# Side-chain replacements in an antibody Fv against a LAGLIDADG homing endonuclease

The target was a homing endonuclease LAGLIDADG domain-containing protein from Bacteroidota: MNKYQDFTYDLVPPTWPVCFIKSCPMAEDCIRHLAGTVLSDDVAFGAAVYPTALKNGKCCKFKQIRVIHAAWGFDTIFNQVKRKDSASLRNSIKEYLGGHGTYYRYHNGKLLLTPEQQEWIVSLFLSYGYTENLKFDNYKDIYDFS

The starting Fv, with heavy (HC) and light (LC) chains each numbered sequentially, was: VH: QVQLQQSGADLVRPGASVKLSCTASGFSLSKSFIHWVKQRPEQGLEWIGRIDTQDGDTKYAPKFQDKATLTADTSSNTAYLQLSSLTSEDTAVYYCGRLYILSSWGQGTTLTVSS VL: DIVMTQSQKLMSTSVGDRVSITCKASQIIKNAIAWYQQKPGQSPKPLIYLASIRFTGVPDRFTGSGSGTDFTLTINNVQSDDLADYFCLQLLSFPWTFGAGTKLELK

Backbone model:
């Protein structure tokens, strides 16, 4: 039974290099190879790892399959925030994430916060002296294409 | 992915100054906190200070207030620790760390102060 | 300055055991503590922040607990790869201060 049955081609970012090398000894653990196995029938060209990347059983483009714990929603993290700090914290997050509209896409789950973004935002609240309820509203495991 | 690459080992004489570098890759330094930590075997880990790379604001431990100067150059994606008036007590490994919670650490720079 | 005390400098264990490493703050720091692992010749690696939250990629056999002044890092089912130095760090106020460390070794 394939433990990556929820992996579909629509999860793969545009132009992200995939791999078709069947002889690769690391293929079962490589997300680029996994992406190649689920390629949509209507995709005729794209970025791919060339056979020359595999030398002596090692691959310079190997990327291990990883699942990361992504998050969205800012209601919980603001629960204990004093009124005097709320606007400043929210504006700092907006600036970090790329603006007002982008902030609300992360709030509503249209965009998901990476662990790095989560840690940045938690660090911001800590710098204001907040230590309680520093978590997000929802969490989801997603594949790591970084 | 996210990495902090520190400058190589350095050997300097007492009384000199040195500037250690910490270059970010996989993220932009423009919106970050960069912390510096000193490690000696008998003194353990000591927090030197941090810089907020957005506005250049710095905080220092009192022990390092007159020893260390933190700067950042966002155009080169690099943070710096300058140490002045070096003595043998400054011989240590120096780390840079990312964010308020030190979520990523550089590989360390060994500084040796010797005559 | 807030002093972080790790009273055990050295702890001996066996693979498969459960180990608890303690850290005590000289004043209340709420849950503003983090834990780091360091192996010889390597930089510290993050384990836990806010007393109990694991950093990404940290196995769930590492757990953190405590609040106020008394904190514990627990390692369940110790692996040989877990043999390292472990440091606590208080994050409540500047200057940040580290514990002196606890070395975990095999019996």
């Amino acid at each position: 039974m394939n433990k990556y049955q929820d992996f579909t081609y629509d999860l793969v970012p545009p132009t992200w290099p995939v791999c078709f090398i069947k002889s690769c000894p690391m293929a079962e653990d490589c997300i680029r190879h996994l992406a190649g196995t689920v390629l949509s029938d209507d995709v005729a060209f794209g970025a791919a790892v060339y056979p020359t990347a595999l030398k002596n059983g090692k691959c310079c483009k190997f990327k291990q399959i990883r699942v990361i714990h992504a998050a969205w929603g800012f209601d919980t993290i603001f629960n204990q925030v004093k009124r005097k700090d709320s606007a400043s914290l929210r504006n700092s997050i907006k600036e970090y994430l790329g603006g007002h509209g982008t902030y609300y896409r992360y709030h509503n789950g249209k965009l998901l916060l990476t662990p790095e973004q989560q840690e940045w935002i938690v660090s911001l609240f800590l710098s204001y002296g907040y230590t309680e309820n520093l978590k997000f509203d929802n969490y989801k495991d997603i594949y790591d294409f970084s | 992915q996210v990495q902090l690459q520190q400058s190589g080992a350095d050997l300097v004489r007492p009384g000199a100054s040195v500037k250690l570098s910490c270059t970010a890759s996989g993220f932009s330094l423009s919106k970050s906190f960069i912390h510096w930590v000193k490690q000696r075997p008998e003194q353990g880990l000591e927090w030197i200070g941090r810089i907020d790379t957005q506005d250049g604001d710095t905080k220092y431990a009192p022990k390092f207030q007159d020893k260390a100067t933190l700067t950042a150059d966002t155009s080169s994606n690099t943070a710096y620790l300058q140490l002045s008036s070096l003595t043998s007590e400054d011989t240590a490994v120096y780390y840079c760390g990312r964010l308020y919670i030190l979520s990523s650490w550089g590989q360390g720079t060994t500084l040796t102060v010797s005559s | 300055d807030i002093v972080m005390t790790q009273s055990q400098k050295l702890m001996s264990t066996s693979v498969g055991d459960r180990v608890s490493i303690t850290c005590k703050a000289s004043q209340i720091i709420k849950n503003a503590i983090a834990w780091y692992q360091q192996k010889p010749g390597q930089s510290p690696k993050p384990l836990i922040y806010l007393a109990s939250i694991r950093f990404t990629g940290v196995p769930d056999r590492f757990t953190g607990s405590g609040s106020g002044t008394d904190f514990t890092l627990t390692i369940n089912n110790v692996q040989s790869d877990d043999l390292a130095d472990y440091f606590c760090l208080q994050l409540l106020s500047f200057p940040w201060t580290f514990g002196a460390g606890t070395k975990l070794e095999l019996k």

All structures and binding effects below were predicted by computation, and none was measured.

## HC CDR3 and the LC CDR2 region

Trial 1 combined HC Leu99 to Asn in CDR3 with LC Phe55 to Leu in CDR2 and gave a large predicted loss against the starting design. HC Leu99 had rested against target Trp120 and Ser123, and LC Phe55 against Glu119 on the same target helix. The variant could not be placed reliably, so its contacts were unknown. Reduced hydrophobic coverage of the helix was a plausible cause, but neither replacement could be singled out.

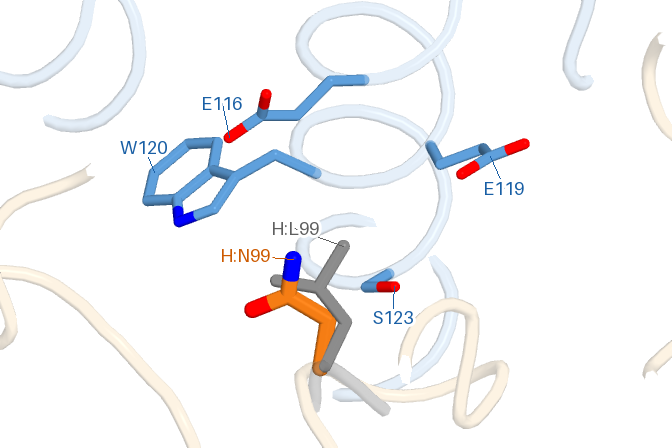
HC Leu99 to Asn, overlaid on the earlier pose, with the old side chain gray, the new one orange, and target Glu116, Glu119, Trp120 and Ser123 blue. Here and below, any dashes link polar atoms that lie close in one sampled model; the text goes by what most predictions agree on, which may be fewer bonds.

In trial 2, HC Tyr100 to Lys and LC Thr56 to Tyr produced a predicted loss. HC Tyr100 had lain across target Ser123, Leu126 and Ser127, with a backbone hydrogen bond to the first, while LC Thr56 had only grazed target Pro115 and Glu119. Again no dependable pose emerged. A flexible, charged lysine may have been a poor substitute for a ring covering that surface.

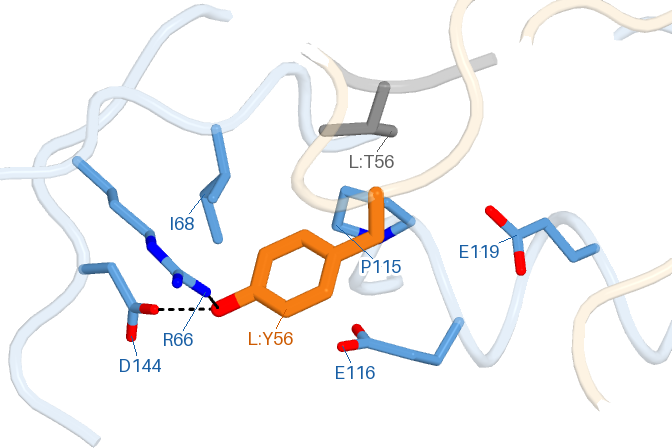
LC Thr56 to Tyr, with target Pro115, Glu116 and Glu119 among the surrounding residues.

Trial 3 paired LC Tyr49 to Phe, in the framework beside CDR2, with LC Phe55 to Glu, and the predicted loss was large. The original rings had contacted target Val122 and Glu119, respectively. The new pose was too uncertain to interpret, although a carboxylate placed beside target Glu119 would be expected to repel it. The starting design remained the current lead.

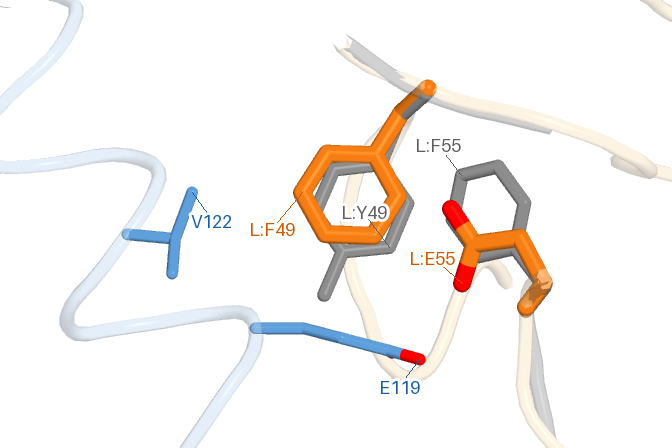
LC Tyr49 to Phe and LC Phe55 to Glu, overlaid on the earlier pose beside target Glu119 and Val122.

## The HC loops along the target helices

Trial 4, HC Tyr100 to Trp with LC Ile29 to Val, brought a predicted gain. The tryptophan covered the same target residues as the tyrosine, Ser123, Leu126 and Ser127, though without the backbone hydrogen bond. LC position 29, in CDR1, made no persistent contact before or after. The broader indole may have fitted this stretch of helix better, but an indirect contribution from the valine could not be excluded. Both replacements were carried forward into the current lead.

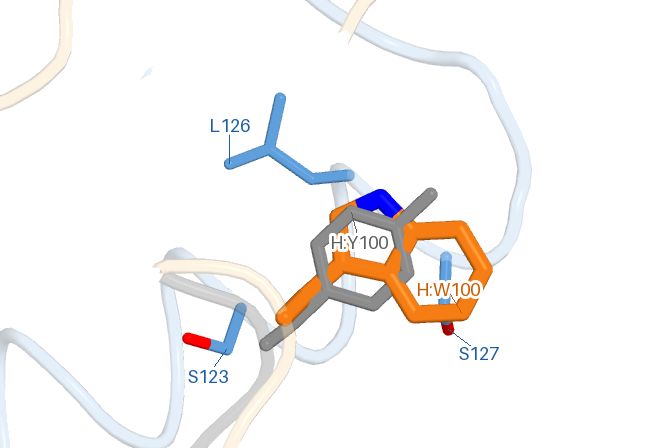
HC Tyr100 to Trp beside target Ser123, Leu126 and Ser127.

Trial 5 introduced HC Lys31 to Met in CDR1 and HC Gln54 to Lys in CDR2, for a predicted gain over the current lead. HC Lys31 had lain against target Glu95 and formed a salt bridge with it. Methionine kept the packing, extended it to target Tyr96 and Trp120, and added a backbone hydrogen bond to the latter. Meanwhile HC Lys54 formed a salt bridge with target Glu95, where the glutamine had made no lasting contact.

In effect, the charge pairing moved to another loop while a flexible, nonpolar side chain reached two target aromatics. That division of labor was a reasonable explanation, though neither half was tested alone. Both replacements joined the current lead.

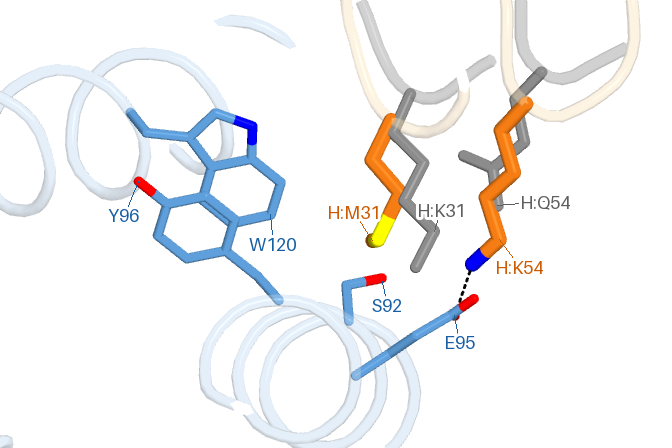
HC Lys31 to Met and HC Gln54 to Lys, with target Ser92, Glu95, Tyr96 and Trp120.

With HC Asp55 to Asn and HC Leu99 to Asn, trial 6 left predicted binding essentially unchanged. HC position 55, in CDR2, did not engage the target in either form. HC Asn99 gave up the leucine's contact with target Trp120 and instead touched and hydrogen bonded to target Ser123. The polar contact may have offset the lost hydrophobic one, and the current lead was retained.

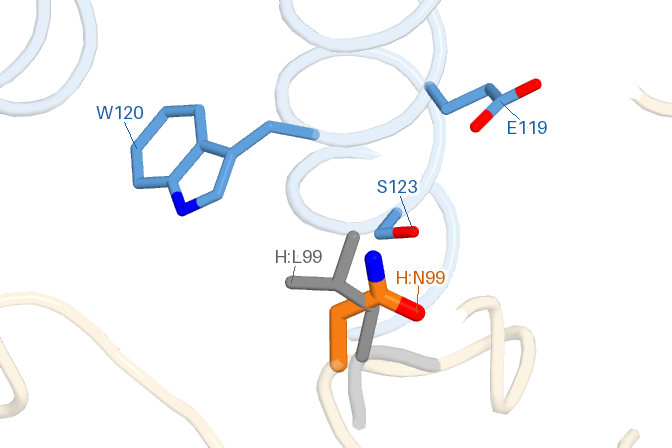
HC Leu99 to Asn near target Glu119, Trp120 and Ser123.

## The target helix around Glu119 and the Thr131 loop

Trial 7 tested HC Ile101 to Thr in CDR3 with LC Tyr49 to Ser, and the prediction stayed about level. The isoleucine had contacted target Glu119, whereas threonine only brushed target Leu126. The serine lost the tyrosine's contacts with target Glu119 and Val122, and LC Phe55 also came away from target Glu119. New contacts from HC Leu99 and the HC Trp100 backbone to target Ser123 may have compensated. Neither replacement was kept.

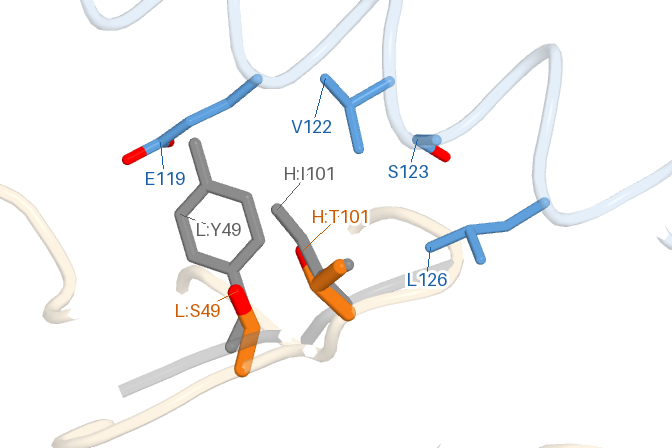
HC Ile101 to Thr and LC Tyr49 to Ser, with target Glu119, Val122, Ser123 and Leu126.

HC Gly56 to Ser in CDR2 and LC Asn31 to Glu in CDR1 made no appreciable predicted difference in trial 8. HC position 56 had no regular target partner either way. LC Asn31 had hydrogen bonded to the backbone of target Thr131, a loop residue that glutamate scarcely reached. The salt bridge from HC Arg98 to target Glu116 also disappeared, while LC Leu50 picked up target Val122 and LC Thr56 hydrogen bonded to target Glu119. These exchanges apparently balanced, and the current lead stood.

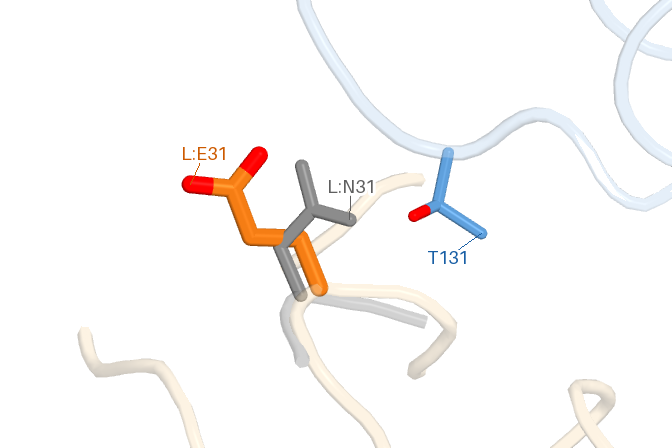
LC Asn31 to Glu next to target Thr131.

Trial 9 joined LC Phe55 to Leu with LC Leu91 to Tyr, in CDR3, and a large predicted loss followed. LC position 91 contacted target Leu126 with either side chain. LC Leu55, however, did not maintain the ring's contact with target Glu119, and HC Ile101 lost that residue too. A flat ring can cover the methylene groups of a glutamate in a way that branched leucine may not. Yet trial 7 had shed both contacts without penalty, so they could not be the whole explanation, and the bulkier LC Tyr91 may have contributed.

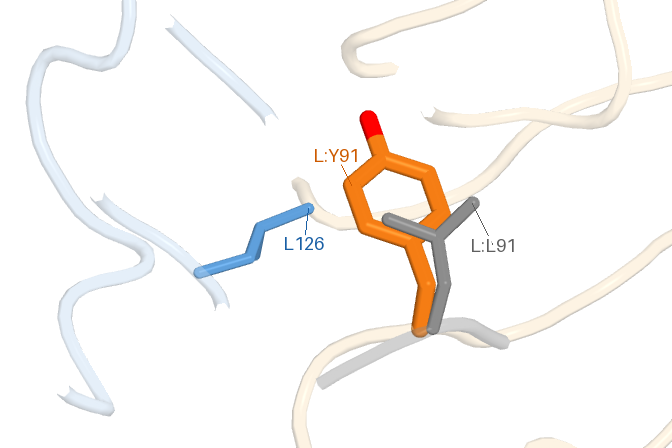
LC Leu91 to Tyr beside target Leu126, with the earlier binder superimposed on the new pose.

In trial 10, HC Arg98 to Val in CDR3 and LC Leu50 to Tyr in CDR2 led to a predicted loss. Valine removed the salt bridge to target Glu116. The tyrosine kept the leucine's contacts with target Leu126 and Leu134, and it also touched target Thr131 and hydrogen bonded to its backbone.

The Fv shifted, however. HC Trp100 left target Leu126 for target Trp120 and Leu124, while the HC Leu99 packing and HC Met31 hydrogen bond to target Trp120 were lost. Since the salt bridge had vanished harmlessly in trial 8, this rearrangement seemed the likelier cause.

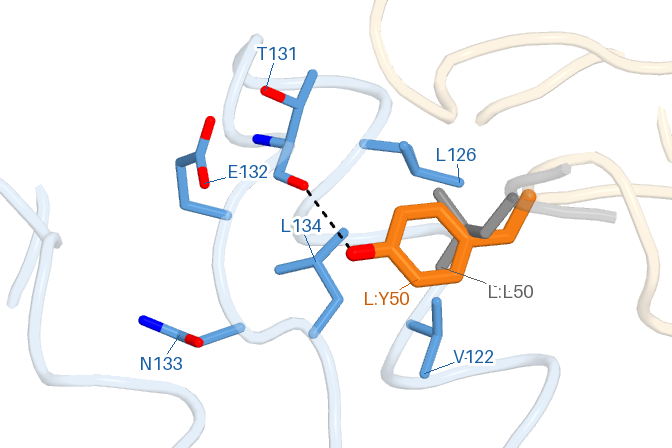
LC Leu50 to Tyr, with target Val122, Leu126 and the loop from Thr131 to Leu134.

## HC CDR3 around target Ser123

Trial 11, HC Ile101 to Met with LC Asn31 to Gly, was predicted to be roughly neutral and was not carried forward. The longer methionine reached target Val122, Ser123 and Leu126 as well as the isoleucine's partner, Glu119. Glycine gave up the hydrogen bond to target Thr131. HC Leu99 and Trp100 gained contacts with target Ser123, but LC Phe55 lost target Glu119 and LC Leu91 lost target Leu126. Methionine may largely have taken over surface that its neighbors had already covered.

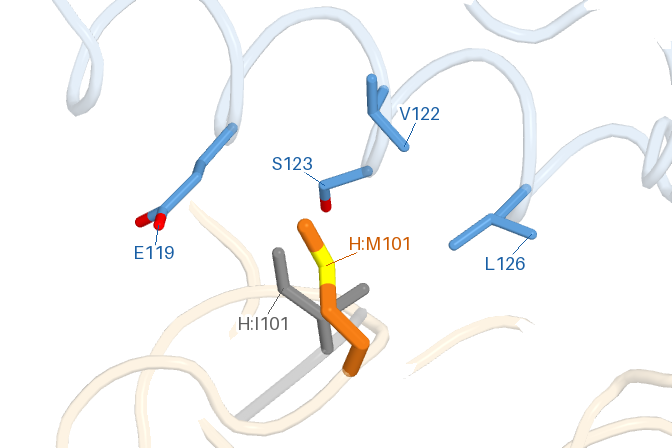
HC Ile101 to Met alongside target Glu119, Val122, Ser123 and Leu126.

Trial 12 changed HC Leu99 to Met and HC Trp100 to Thr, at a predicted loss. Methionine retained target Trp120 and added target Glu119 and Ser123. Threonine touched target Ser123 and made a backbone hydrogen bond to it, but no longer covered target Leu126 or Ser127. Among other changes, LC Leu91 also lost target Leu126, and LC Lys30 gained a salt bridge to target Glu132. Read with trials 2 and 4, this suggested that a broad aromatic at HC position 100 mattered more than extra polar contacts.

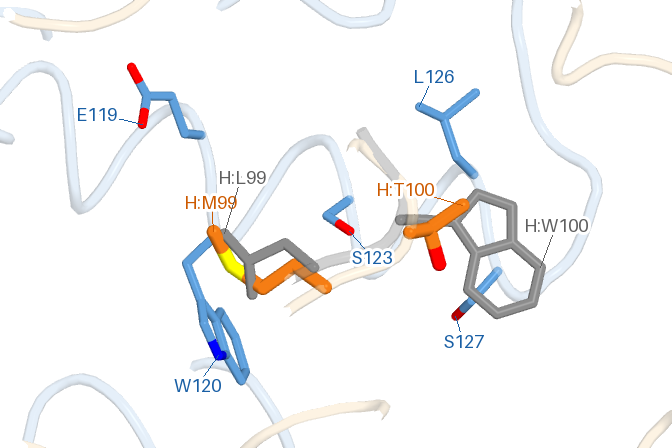
HC Trp100 to Thr and HC Leu99 to Met, with target Glu119, Trp120, Ser123, Leu126 and Ser127.

When trial 13 coupled HC Leu99 to Asn with LC Lys30 to Gly in CDR1, the result was a predicted loss. As in trial 6, the asparagine traded target Trp120 for packing and a hydrogen bond at target Ser123. Glycine removed a faint contact with target Thr131, and LC Leu91 came off target Leu126. Because the asparagine had been tolerated in trial 6, a loosening of LC CDR1 by glycine was a possible cause, though it was not isolated.

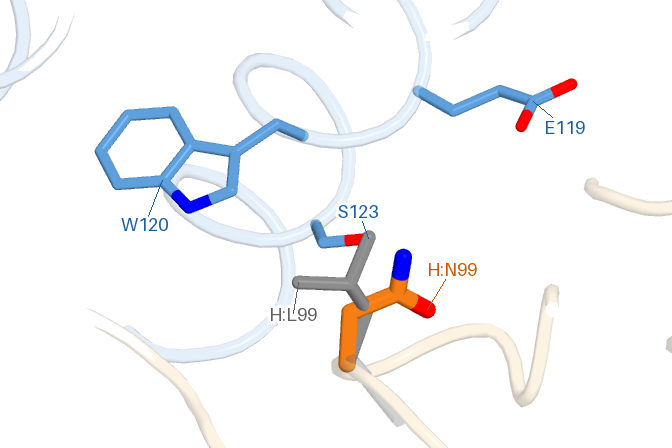
HC Leu99 to Asn, shown with target Glu119, Trp120 and Ser123.

## The end of HC CDR3 and the LC side of the interface

For HC Ser103 to Trp and LC Phe55 to Trp, trial 14 returned a large predicted loss. HC position 103 went from skimming target Glu119 to skimming target Ser123, and LC Trp55 still lay against target Glu119. Farther away, HC Met31 lost target Tyr96 and its hydrogen bond to target Trp120, and HC Arg98 lost its salt bridge. The two bulky indoles may have disturbed how the HC loops sat on the target.

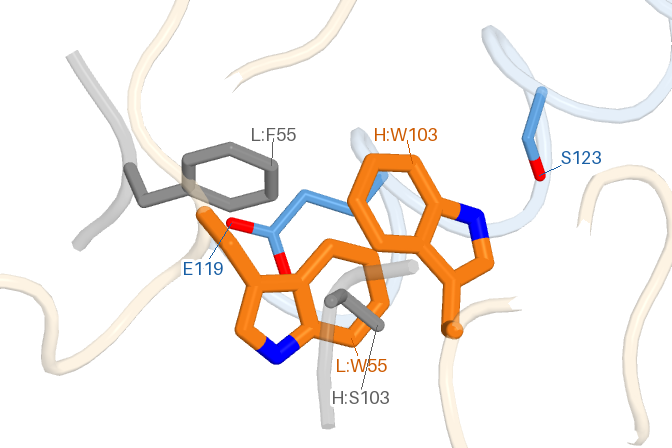
LC Phe55 to Trp and HC Ser103 to Trp near target Glu119 and Ser123.

Trial 15 used LC Asn31 to Tyr and LC Tyr49 to Phe, with neither a predicted gain nor a loss. LC Tyr31 exchanged the hydrogen bond to target Thr131 for packing against target Glu132, while LC Leu50 picked up target Thr131. LC Phe49 kept target Val122 but lost target Glu119. The hydroxyl at LC position 49 thus looked dispensable, which pointed toward LC Glu55 as the problem in trial 3, albeit in a different background. The current lead was unchanged.

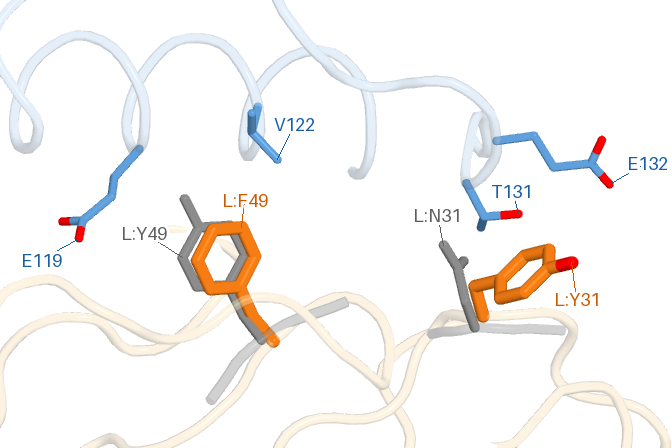
LC Asn31 to Tyr and LC Tyr49 to Phe, with target Glu119, Val122, Thr131 and Glu132.

HC Ser103 to Thr and LC Ala32 to Leu, in trial 16, came out about even with the current lead in predicted binding. Threonine stayed at the fringe of target Glu119, while the larger leucine in CDR1 made fuller contact with target Thr131. LC Lys30 and Thr56 gained polar contacts, but HC Arg98 and LC Asn31 lost theirs, and LC Leu50 left target Leu126. The contacts seemed merely redistributed, and the pair was not adopted.

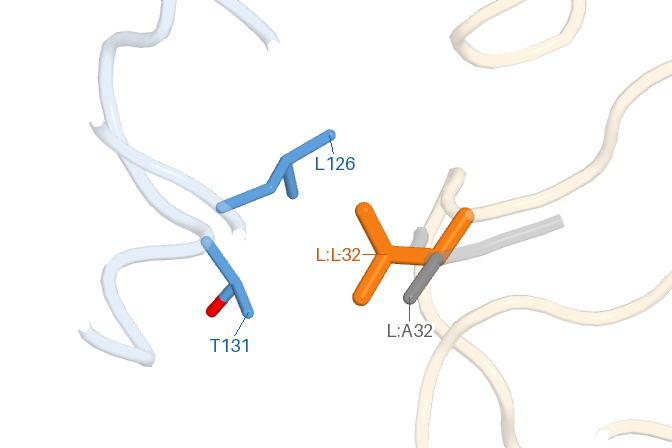
LC Ala32 to Leu beside target Leu126 and Thr131.

Trial 17 combined LC Tyr49 to Lys with LC Phe55 to Ser and incurred a large predicted loss. The two rings had together covered target Glu119 and Val122, and neither new side chain held a stable contact. The Fv moved, with HC Phe33 sliding from target Ser127 to target Trp120 and Ser123, and HC Met31 losing target Glu95 and its backbone hydrogen bond. The aromatic pair may have helped set the orientation of the whole Fv.

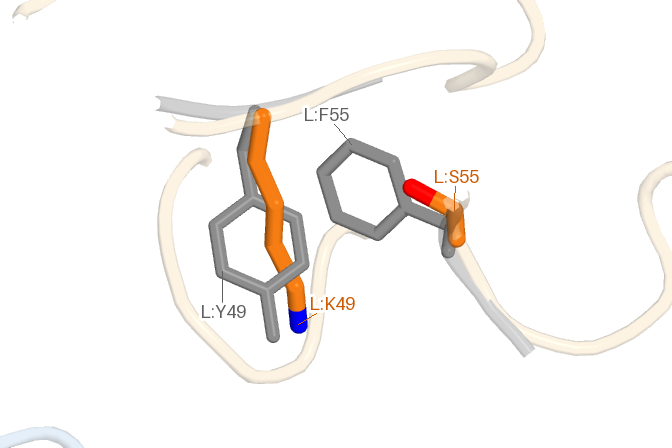
LC Tyr49 to Lys and LC Phe55 to Ser, with the earlier binder superimposed on the new pose.

## The interface as a whole

The best design overall came from trial 5 and carried HC Lys31 to Met, HC Gln54 to Lys, HC Tyr100 to Trp and LC Ile29 to Val. It showed a large predicted gain over the start, with moderate confidence in the modelled interface.

Its sequence was: VH: QVQLQQSGADLVRPGASVKLSCTASGFSLSMSFIHWVKQRPEQGLEWIGRIDTKDGDTKYAPKFQDKATLTADTSSNTAYLQLSSLTSEDTAVYYCGRLWILSSWGQGTTLTVSS VL: DIVMTQSQKLMSTSVGDRVSITCKASQIVKNAIAWYQQKPGQSPKPLIYLASIRFTGVPDRFTGSGSGTDFTLTINNVQSDDLADYFCLQLLSFPWTFGAGTKLELK

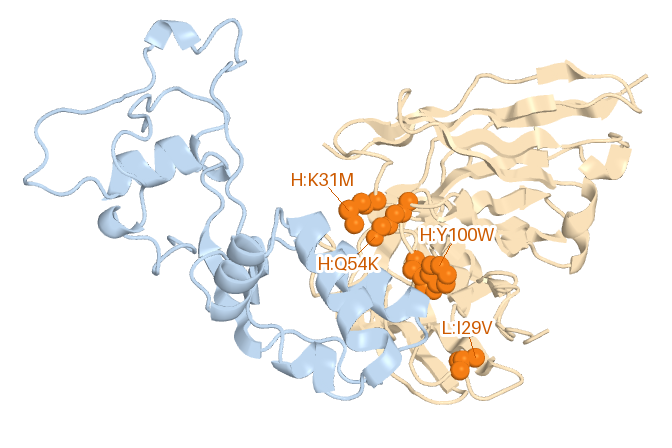
The whole complex, with the target pale blue, the binder pale orange and side chains that differ from the start as orange spheres.

Because replacements always came in pairs, preferences at single positions remained inferences. The predictions favored a broad aromatic at HC position 100, with tryptophan over target Ser123, Leu126 and Ser127. They also favored a flexible nonpolar residue at HC position 31 against target Tyr96 and Trp120, together with a positive charge at HC position 54 for target Glu95. At LC position 55, beside target Glu119, they favored phenylalanine: every variant carrying Leu, Glu, Trp or Ser there showed a large predicted loss.

HC positions 101 and 99 and LC positions 31 and 49 tolerated some changes, depending on the accompanying replacement, and extra contacts with the target Thr131 loop brought no predicted gain. HC Arg98 and LC Leu50 and Leu91 looked safer left alone. The predictions argued against replacing LC Phe55, putting a small or charged residue at HC position 100, or adding bulk that displaced the HC loops from the target helices.